Side-chain swaps in a nanobody against VapC

The target is the ribonuclease VapC from Corynebacterium. The nanobody's site on it is a mostly helical stretch mixing polar and aromatic side chains.

Target sequence: MIILDTNVVSELCRKAPHENVRRWAATTDPKQCITSITVGEIVRGVRSLPSGARRNEIQHVVFWQLSNFEQRNGVLAFDTDAAWAFGEIVVERKRMGRPIHDADAMIAAICRAHDAPLATRNLKDFEGTGVEVIDPWEDA

Starting nanobody: QVQLVESGGGLVQPGRSLRLSCAASGYDISGKILAWYRQAPGKQRELVASINNDGRTLYADSVKGRFTISRDNGKNTVYLQMNSLKPEDTAVYYCNVFMSDYWGQGTQVTVSS

The two are predicted to dock like this:
Amino acid sequence: MIILDTNVVSELCRKAPHENVRRWAATTDPKQCITSITVGEIVRGVRSLPSGARRNEIQHVVFWQLSNFEQRNGVLAFDTDAAWAFGEIVVERKRMGRPIHDADAMIAAICRAHDAPLATRNLKDFEGTGVEVIDPWEDA
Amino acid sequence: QVQLVESGGGLVQPGRSLRLSCAASGYDISGKILAWYRQAPGKQRELVASINNDGRTLYADSVKGRFTISRDNGKNTVYLQMNSLKPEDTAVYYCNVFMSDYWGQGTQVTVSS
């Protein structure tokens, strides 16, 4: 299992995704999952766009992709196991003098609850969380 | 109060066509993204086709070129034209307002000799 961060899902929804990201997603063998946190961030982003034909097009592509994850049971919840990990991650990052944003901490917590690596562009945001990170922009 | 009702399913031979309808009541589909899903016995439900309010469409690879989704906002209805049907298309077909809890009860499509 590999969990995709919001920036990876957003890239894959673009008309012309970065070739490395598209190839990585197409050739990666482990099941690809997202978190309910990512669903919320994507929906918020789409709903915040100005109304019009462009938003409608973006919403259509994005919701198609989110539905594909949901149909294969690939949307992971923030449950009690994740909640235990979340508390640990937040305190540990604060102790290190490197506080983590709640959304990133929740995503990291879900990754820990599933013993799964995270695919993300923002590797530094997840340092010290105990989560293995993969950068699809750099892997061929 | 919101109700989606699928119709037009049946038993057909391979290579034949069917047209599914989904009539909505208690909910205005204008401005919404409408979708058709299908679920074969023992399988996960899969997204088949969707249409936005601009009339743009998306299709699963397994049905591209054979299925056509359309909408009539005046009748508050969405359609699925299914041509060149194959046994693999056998499933219960559901309509849905995208990313919502509004689902129909489904209509059975069986493609068999």

Numbering is sequential along each chain, not an antibody scheme. Every structure and binding outcome here is computed, and none is measured. All swaps are in the binder and are made on the parent, the best design so far.

Trial 1. Binder I33 in CDR1 packs against target Q59 and H60. In CDR2, S50 hydrogen-bonds to target H60 and touches target W64, while I51 only grazes that histidine. Would I33Q/S50A/I51F hurt predicted binding?

Result: Yes, it is predicted to hurt badly, leaving no reliable pose. Losing the serine hydroxyl and making position 33 polar may both disturb the fit around target H60.

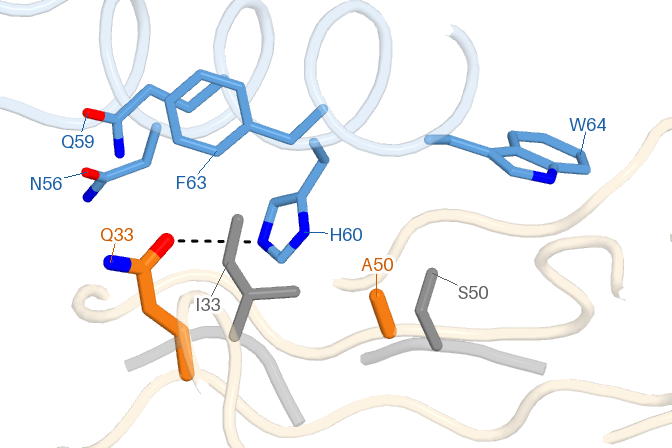
I33Q/S50A near target Q59, H60 and W64, with old side chains gray, new ones orange and target residues blue. Only one of the repeated predictions is pictured each time, with dashes for its possible hydrogen bonds; some don't hold up in repeat predictions, and the text doesn't count them.

Trial 2. In CDR2, binder N53 hydrogen-bonds to target N56, and R56 forms a salt bridge with target E57. Binder S100 in CDR3 has no steady contact. Is N53E/R56L/S100T worth synthesizing if the goal is a design predicted to bind more tightly?

Result: Yes, it is predicted to bind better and becomes the parent. Binder E53 packs against target N56, L56 rests on target E57, and T100 stays free. Binder D54 gains a hydrogen bond to target N56. That bond and the leucine's packing may outweigh the lost salt bridge, since exposed ion pairs often contribute little.

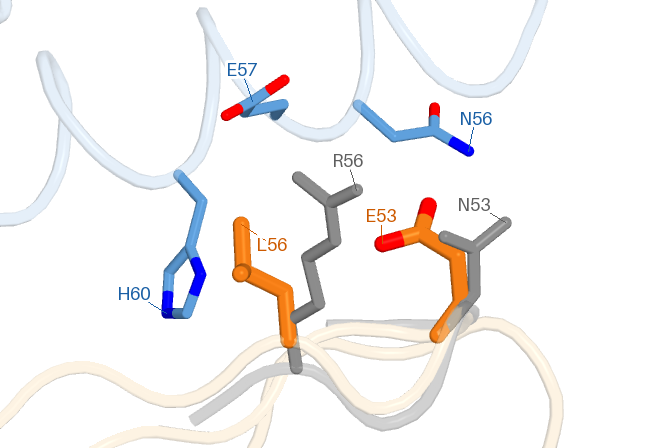
R56L/N53E beside target N56, E57 and H60.

Trial 3. Binder S50 and N52 both contact target H60, and D54 bonds to target N56. How does S50K/N52Y/D54Y compare with the parent?

Result: It probably underperforms by far, and its placement is uncertain. Three larger side chains may crowd CDR2 away from the helix.

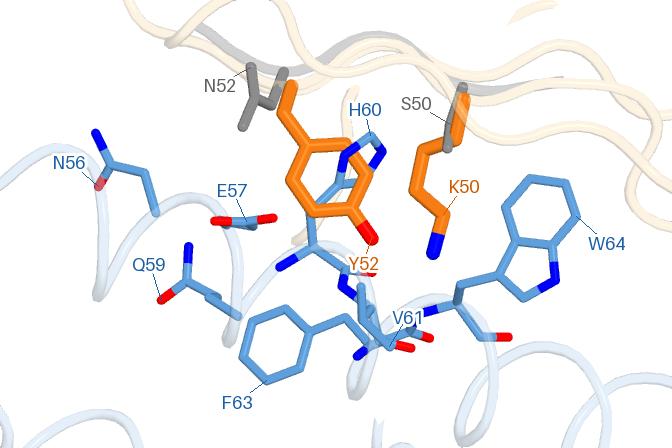
N52Y/S50K overlaid on the parent's pose, near target N56, H60 and W64.

Trial 4. Binder S50 and N52 meet target H60, while F98 in CDR3 lies against target F63, W64 and S67. Would S50T/N52R/F98Y be expected to weaken binding?

Result: Yes, a large loss is predicted, with no dependable pose. Threonine keeps a hydroxyl, but its added methyl, the long arginine or the more polar ring could each spoil a close fit.

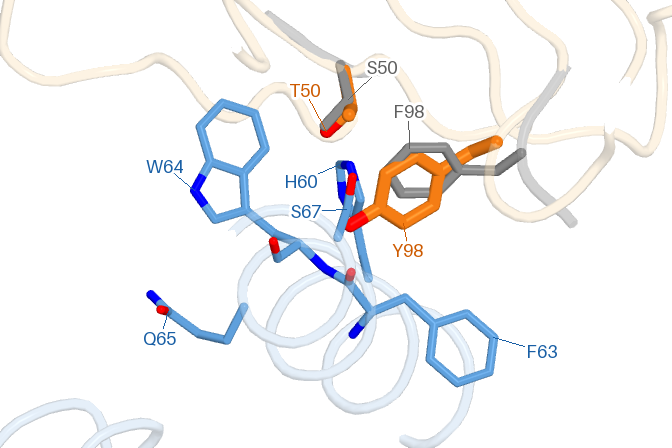
F98Y/S50T overlaid on the parent's pose, near target H60, F63 and W64.

Trial 5. Binder G31 in CDR1 has no lasting contact, E53 touches target N56, and L56 touches target E57. Is G31D/E53Q/L56E worth making?

Result: No, it is predicted to bind much worse, and no convincing complex emerges. Glutamate at binder position 56 may repel target E57, and replacing the glycine could strain CDR1.

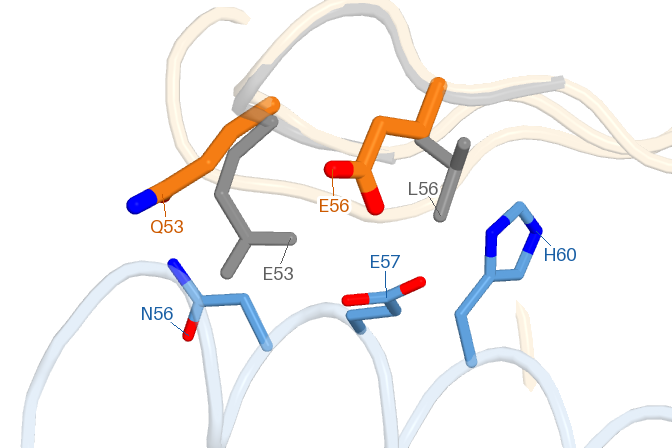
L56E/E53Q overlaid on the parent's pose, near target N56 and E57.

Trial 6. Binder I33 and S50 contact target H60, and L58 in CDR2 packs against target H60, V61 and W64. How does I33M/S50R/L58F measure up?

Result: It is predicted to fall far below the parent, without a settled pose. Arginine and phenylalanine may be too bulky for the space around target H60 and W64.

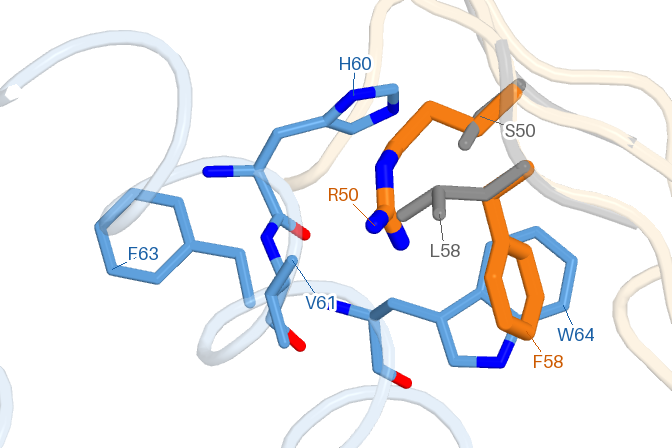
S50R/L58F overlaid on the parent's pose, near target H60, V61 and W64.

Trial 7. Binder S50 bonds to target H60, L56 leans on target E57, and Y59 in CDR2 just brushes target W64. Would S50E/L56I/Y59W hurt modelled binding?

Result: Yes, severe harm is expected, and the binder's position is unresolved. Burying a charge against target W64 could be costly, though the other swaps may contribute.

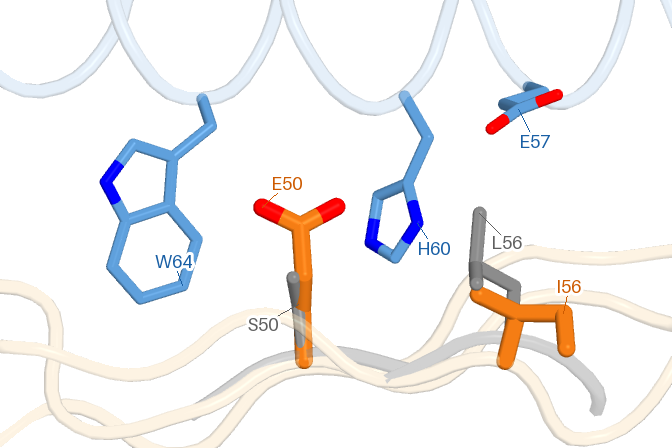
S50E/L56I overlaid on the parent's pose, near target E57, H60 and W64.

Trial 8. Binder N52 touches target H60, while E53 packs against target N56 and D54 hydrogen-bonds to it. Is N52A/E53H/D54V worth synthesizing?

Result: No, predicted binding is far poorer, with no trustworthy pose. Alanine and valine side chains cannot hydrogen-bond, which may loosen this end of CDR2.

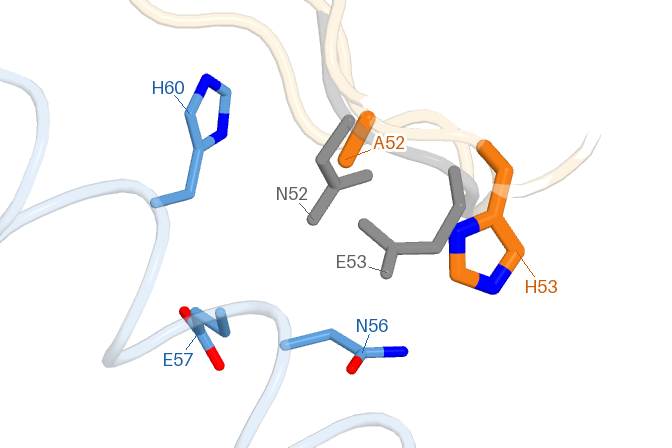
N52A/E53H overlaid on the parent's pose, near target N56 and H60.

Trial 9. Binder N52 sits against target H60 and L56 against target E57, while Y59 skims target W64. How does N52H/L56I/Y59K fare against the parent?

Result: It probably does much worse, and its contacts cannot be read reliably. Histidine's ring or isoleucine's earlier branch point may fit poorly, but the cause is unclear.

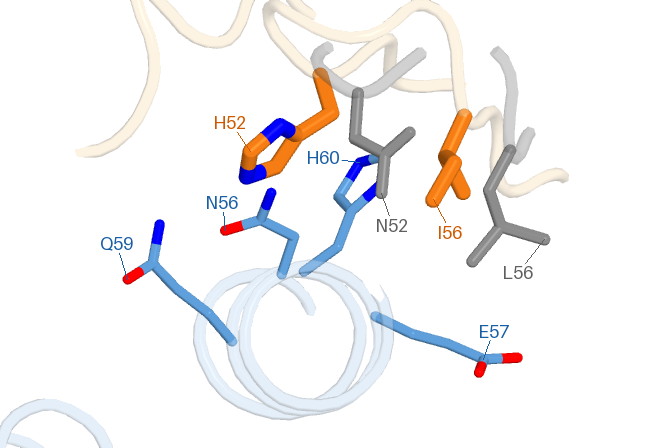
N52H/L56I beside target N56, E57 and H60.

Trial 10. Binder N52 touches target H60, and L58 and F98 both pack against target W64 and its neighbors. Would N52M/L58G/F98L be expected to impair binding?

Result: Yes, it is predicted to hurt greatly, and no firm pose remains. Glycine removes the side chain covering target H60, V61 and W64, plausibly leaving a gap.

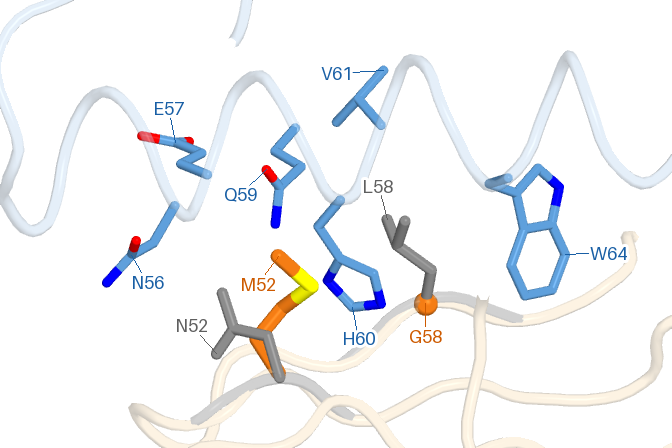
N52M/L58G overlaid on the parent's pose, near target H60, V61 and W64.

Trial 11. Binder E53 contacts target N56, L56 contacts target E57, and M99 in CDR3 contacts target F63. Is E53N/L56N/M99F a good candidate for improving predicted affinity?

Result: No, it is expected to bind far worse and docks uncertainly. The starting design already accommodates asparagine at position 53, so suspicion falls more on the short, polar side chain at 56 or the rigid ring at 99.

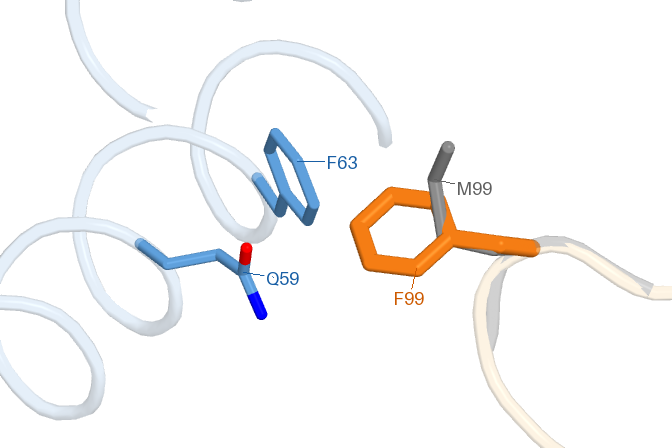
M99F overlaid on the parent's pose, near target Q59 and F63.

Trial 12. Binder N52 packs against target H60, which T57 in CDR2 scarcely reaches, and F98 meets target F63, W64 and S67. How does N52D/T57S/F98W compare?

Result: It is expected to trail the parent badly, with no credible pose. Tryptophan may be too large here, and aspartate trades the amide's hydrogen-bond donor for a charge.

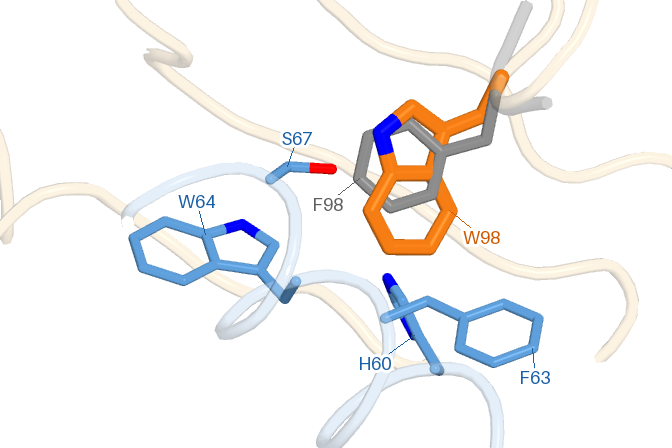
F98W beside target H60, F63, W64 and S67.

Trial 13. Binder I33 and N52 rest on target H60, and E53 on target N56. Would I33L/N52R/E53Y hurt computed binding?

Result: Yes, a steep drop is predicted, and the pose is doubtful. Arginine and tyrosine may overfill the space along the helix. Trial 4 also carries N52R, but neither trial isolates it.

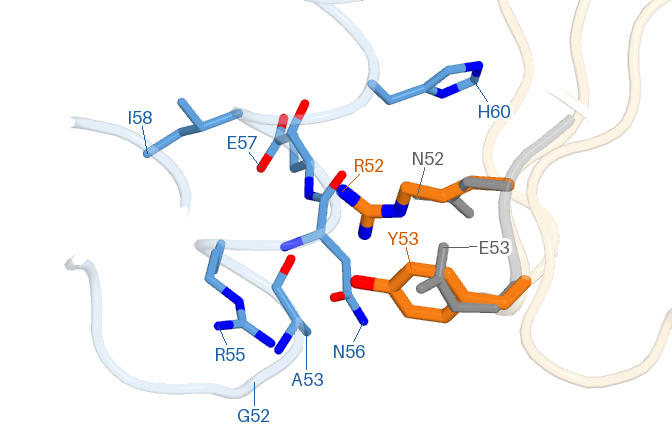
E53Y/N52R overlaid on the parent's pose, near target N56, E57 and H60.

Trial 14. Binder S50 contacts target H60 and W64, N52 touches that same histidine, and L56 touches target E57. Is S50F/N52S/L56V worth making?

Result: No, it is predicted to bind much more weakly, with no clear placement. Phenylalanine removes a hydrogen bond and adds bulk, while the two shorter side chains may lose packing.

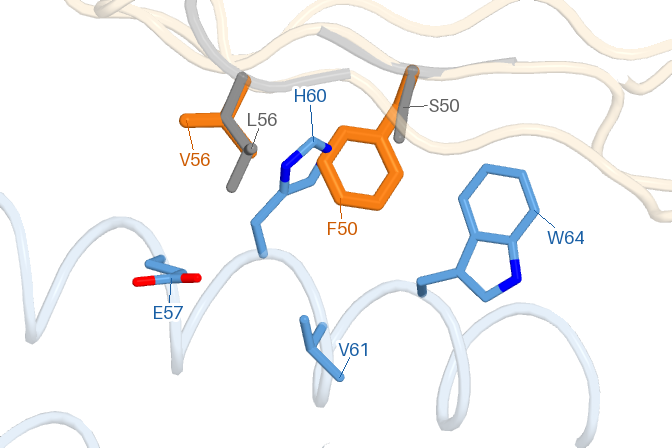
S50F/L56V overlaid on the parent's pose, near target E57, H60 and W64.

Trial 15. Binder E53 packs against target N56, F98 against target F63, W64 and S67, and T100 makes no steady contact. How does E53Q/F98M/T100S compare with the parent?

Result: It probably outperforms the parent and is carried forward. Binder Q53 adds a hydrogen bond to target N56, M98 packs against target F63 and W64, and S100 stays free. Binder N52 now bonds to the backbone of target N56, D54 packs against that residue, and I33 regains target Q59. A neutral amide and a flexible methionine may allow a closer fit. Neither earns credit alone, and E53Q also appears in the much weaker prediction of trial 5.

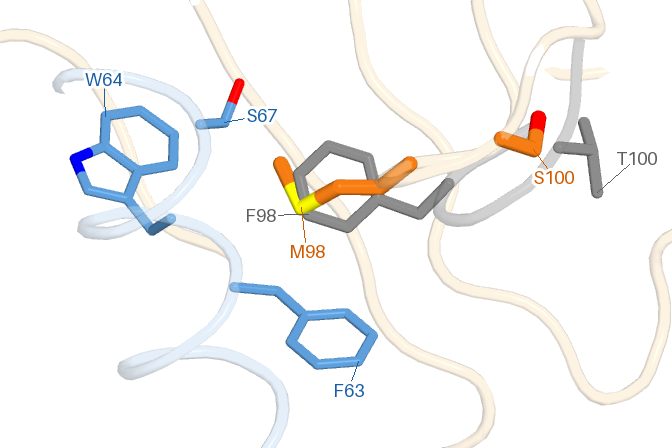
F98M/T100S near target F63, W64 and S67.

The best design overall comes from trial 15 and differs from the start by N53Q/R56L/F98M. It is predicted to bind far better than the start, with a confidently modelled interface.

Final nanobody: QVQLVESGGGLVQPGRSLRLSCAASGYDISGKILAWYRQAPGKQRELVASINQDGLTLYADSVKGRFTISRDNGKNTVYLQMNSLKPEDTAVYYCNVMMSDYWGQGTQVTVSS

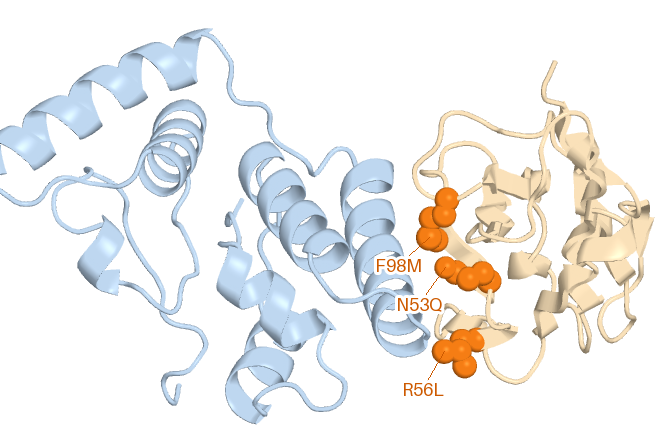
The final complex, with the target pale blue, the binder pale orange and side chains that differ from the start as orange spheres.

What does this target want from a binder? The predictions favor close packing around target H60, F63 and W64. Binder I33, L47, L58, M98 and M99 supply hydrophobic cover, while the small S50 hydrogen-bonds to target H60. They also favor polar partners for target N56, provided by binder N52, Q53 and D54, and a leucine at binder position 56 against target E57. In the framework, binder Y37 and R45 hydrogen-bond to target S67 and Q71, respectively, and Q44 touches target R72, though no trial tests these positions.

The predictions argue against replacing binder S50 or N52, since every variant changing either fares far worse. They also discourage extra bulk at binder positions 58, 98 and 99, stripping away L58, and placing an acid opposite target E57. Because swaps always come in threes, each preference remains an inference from combinations.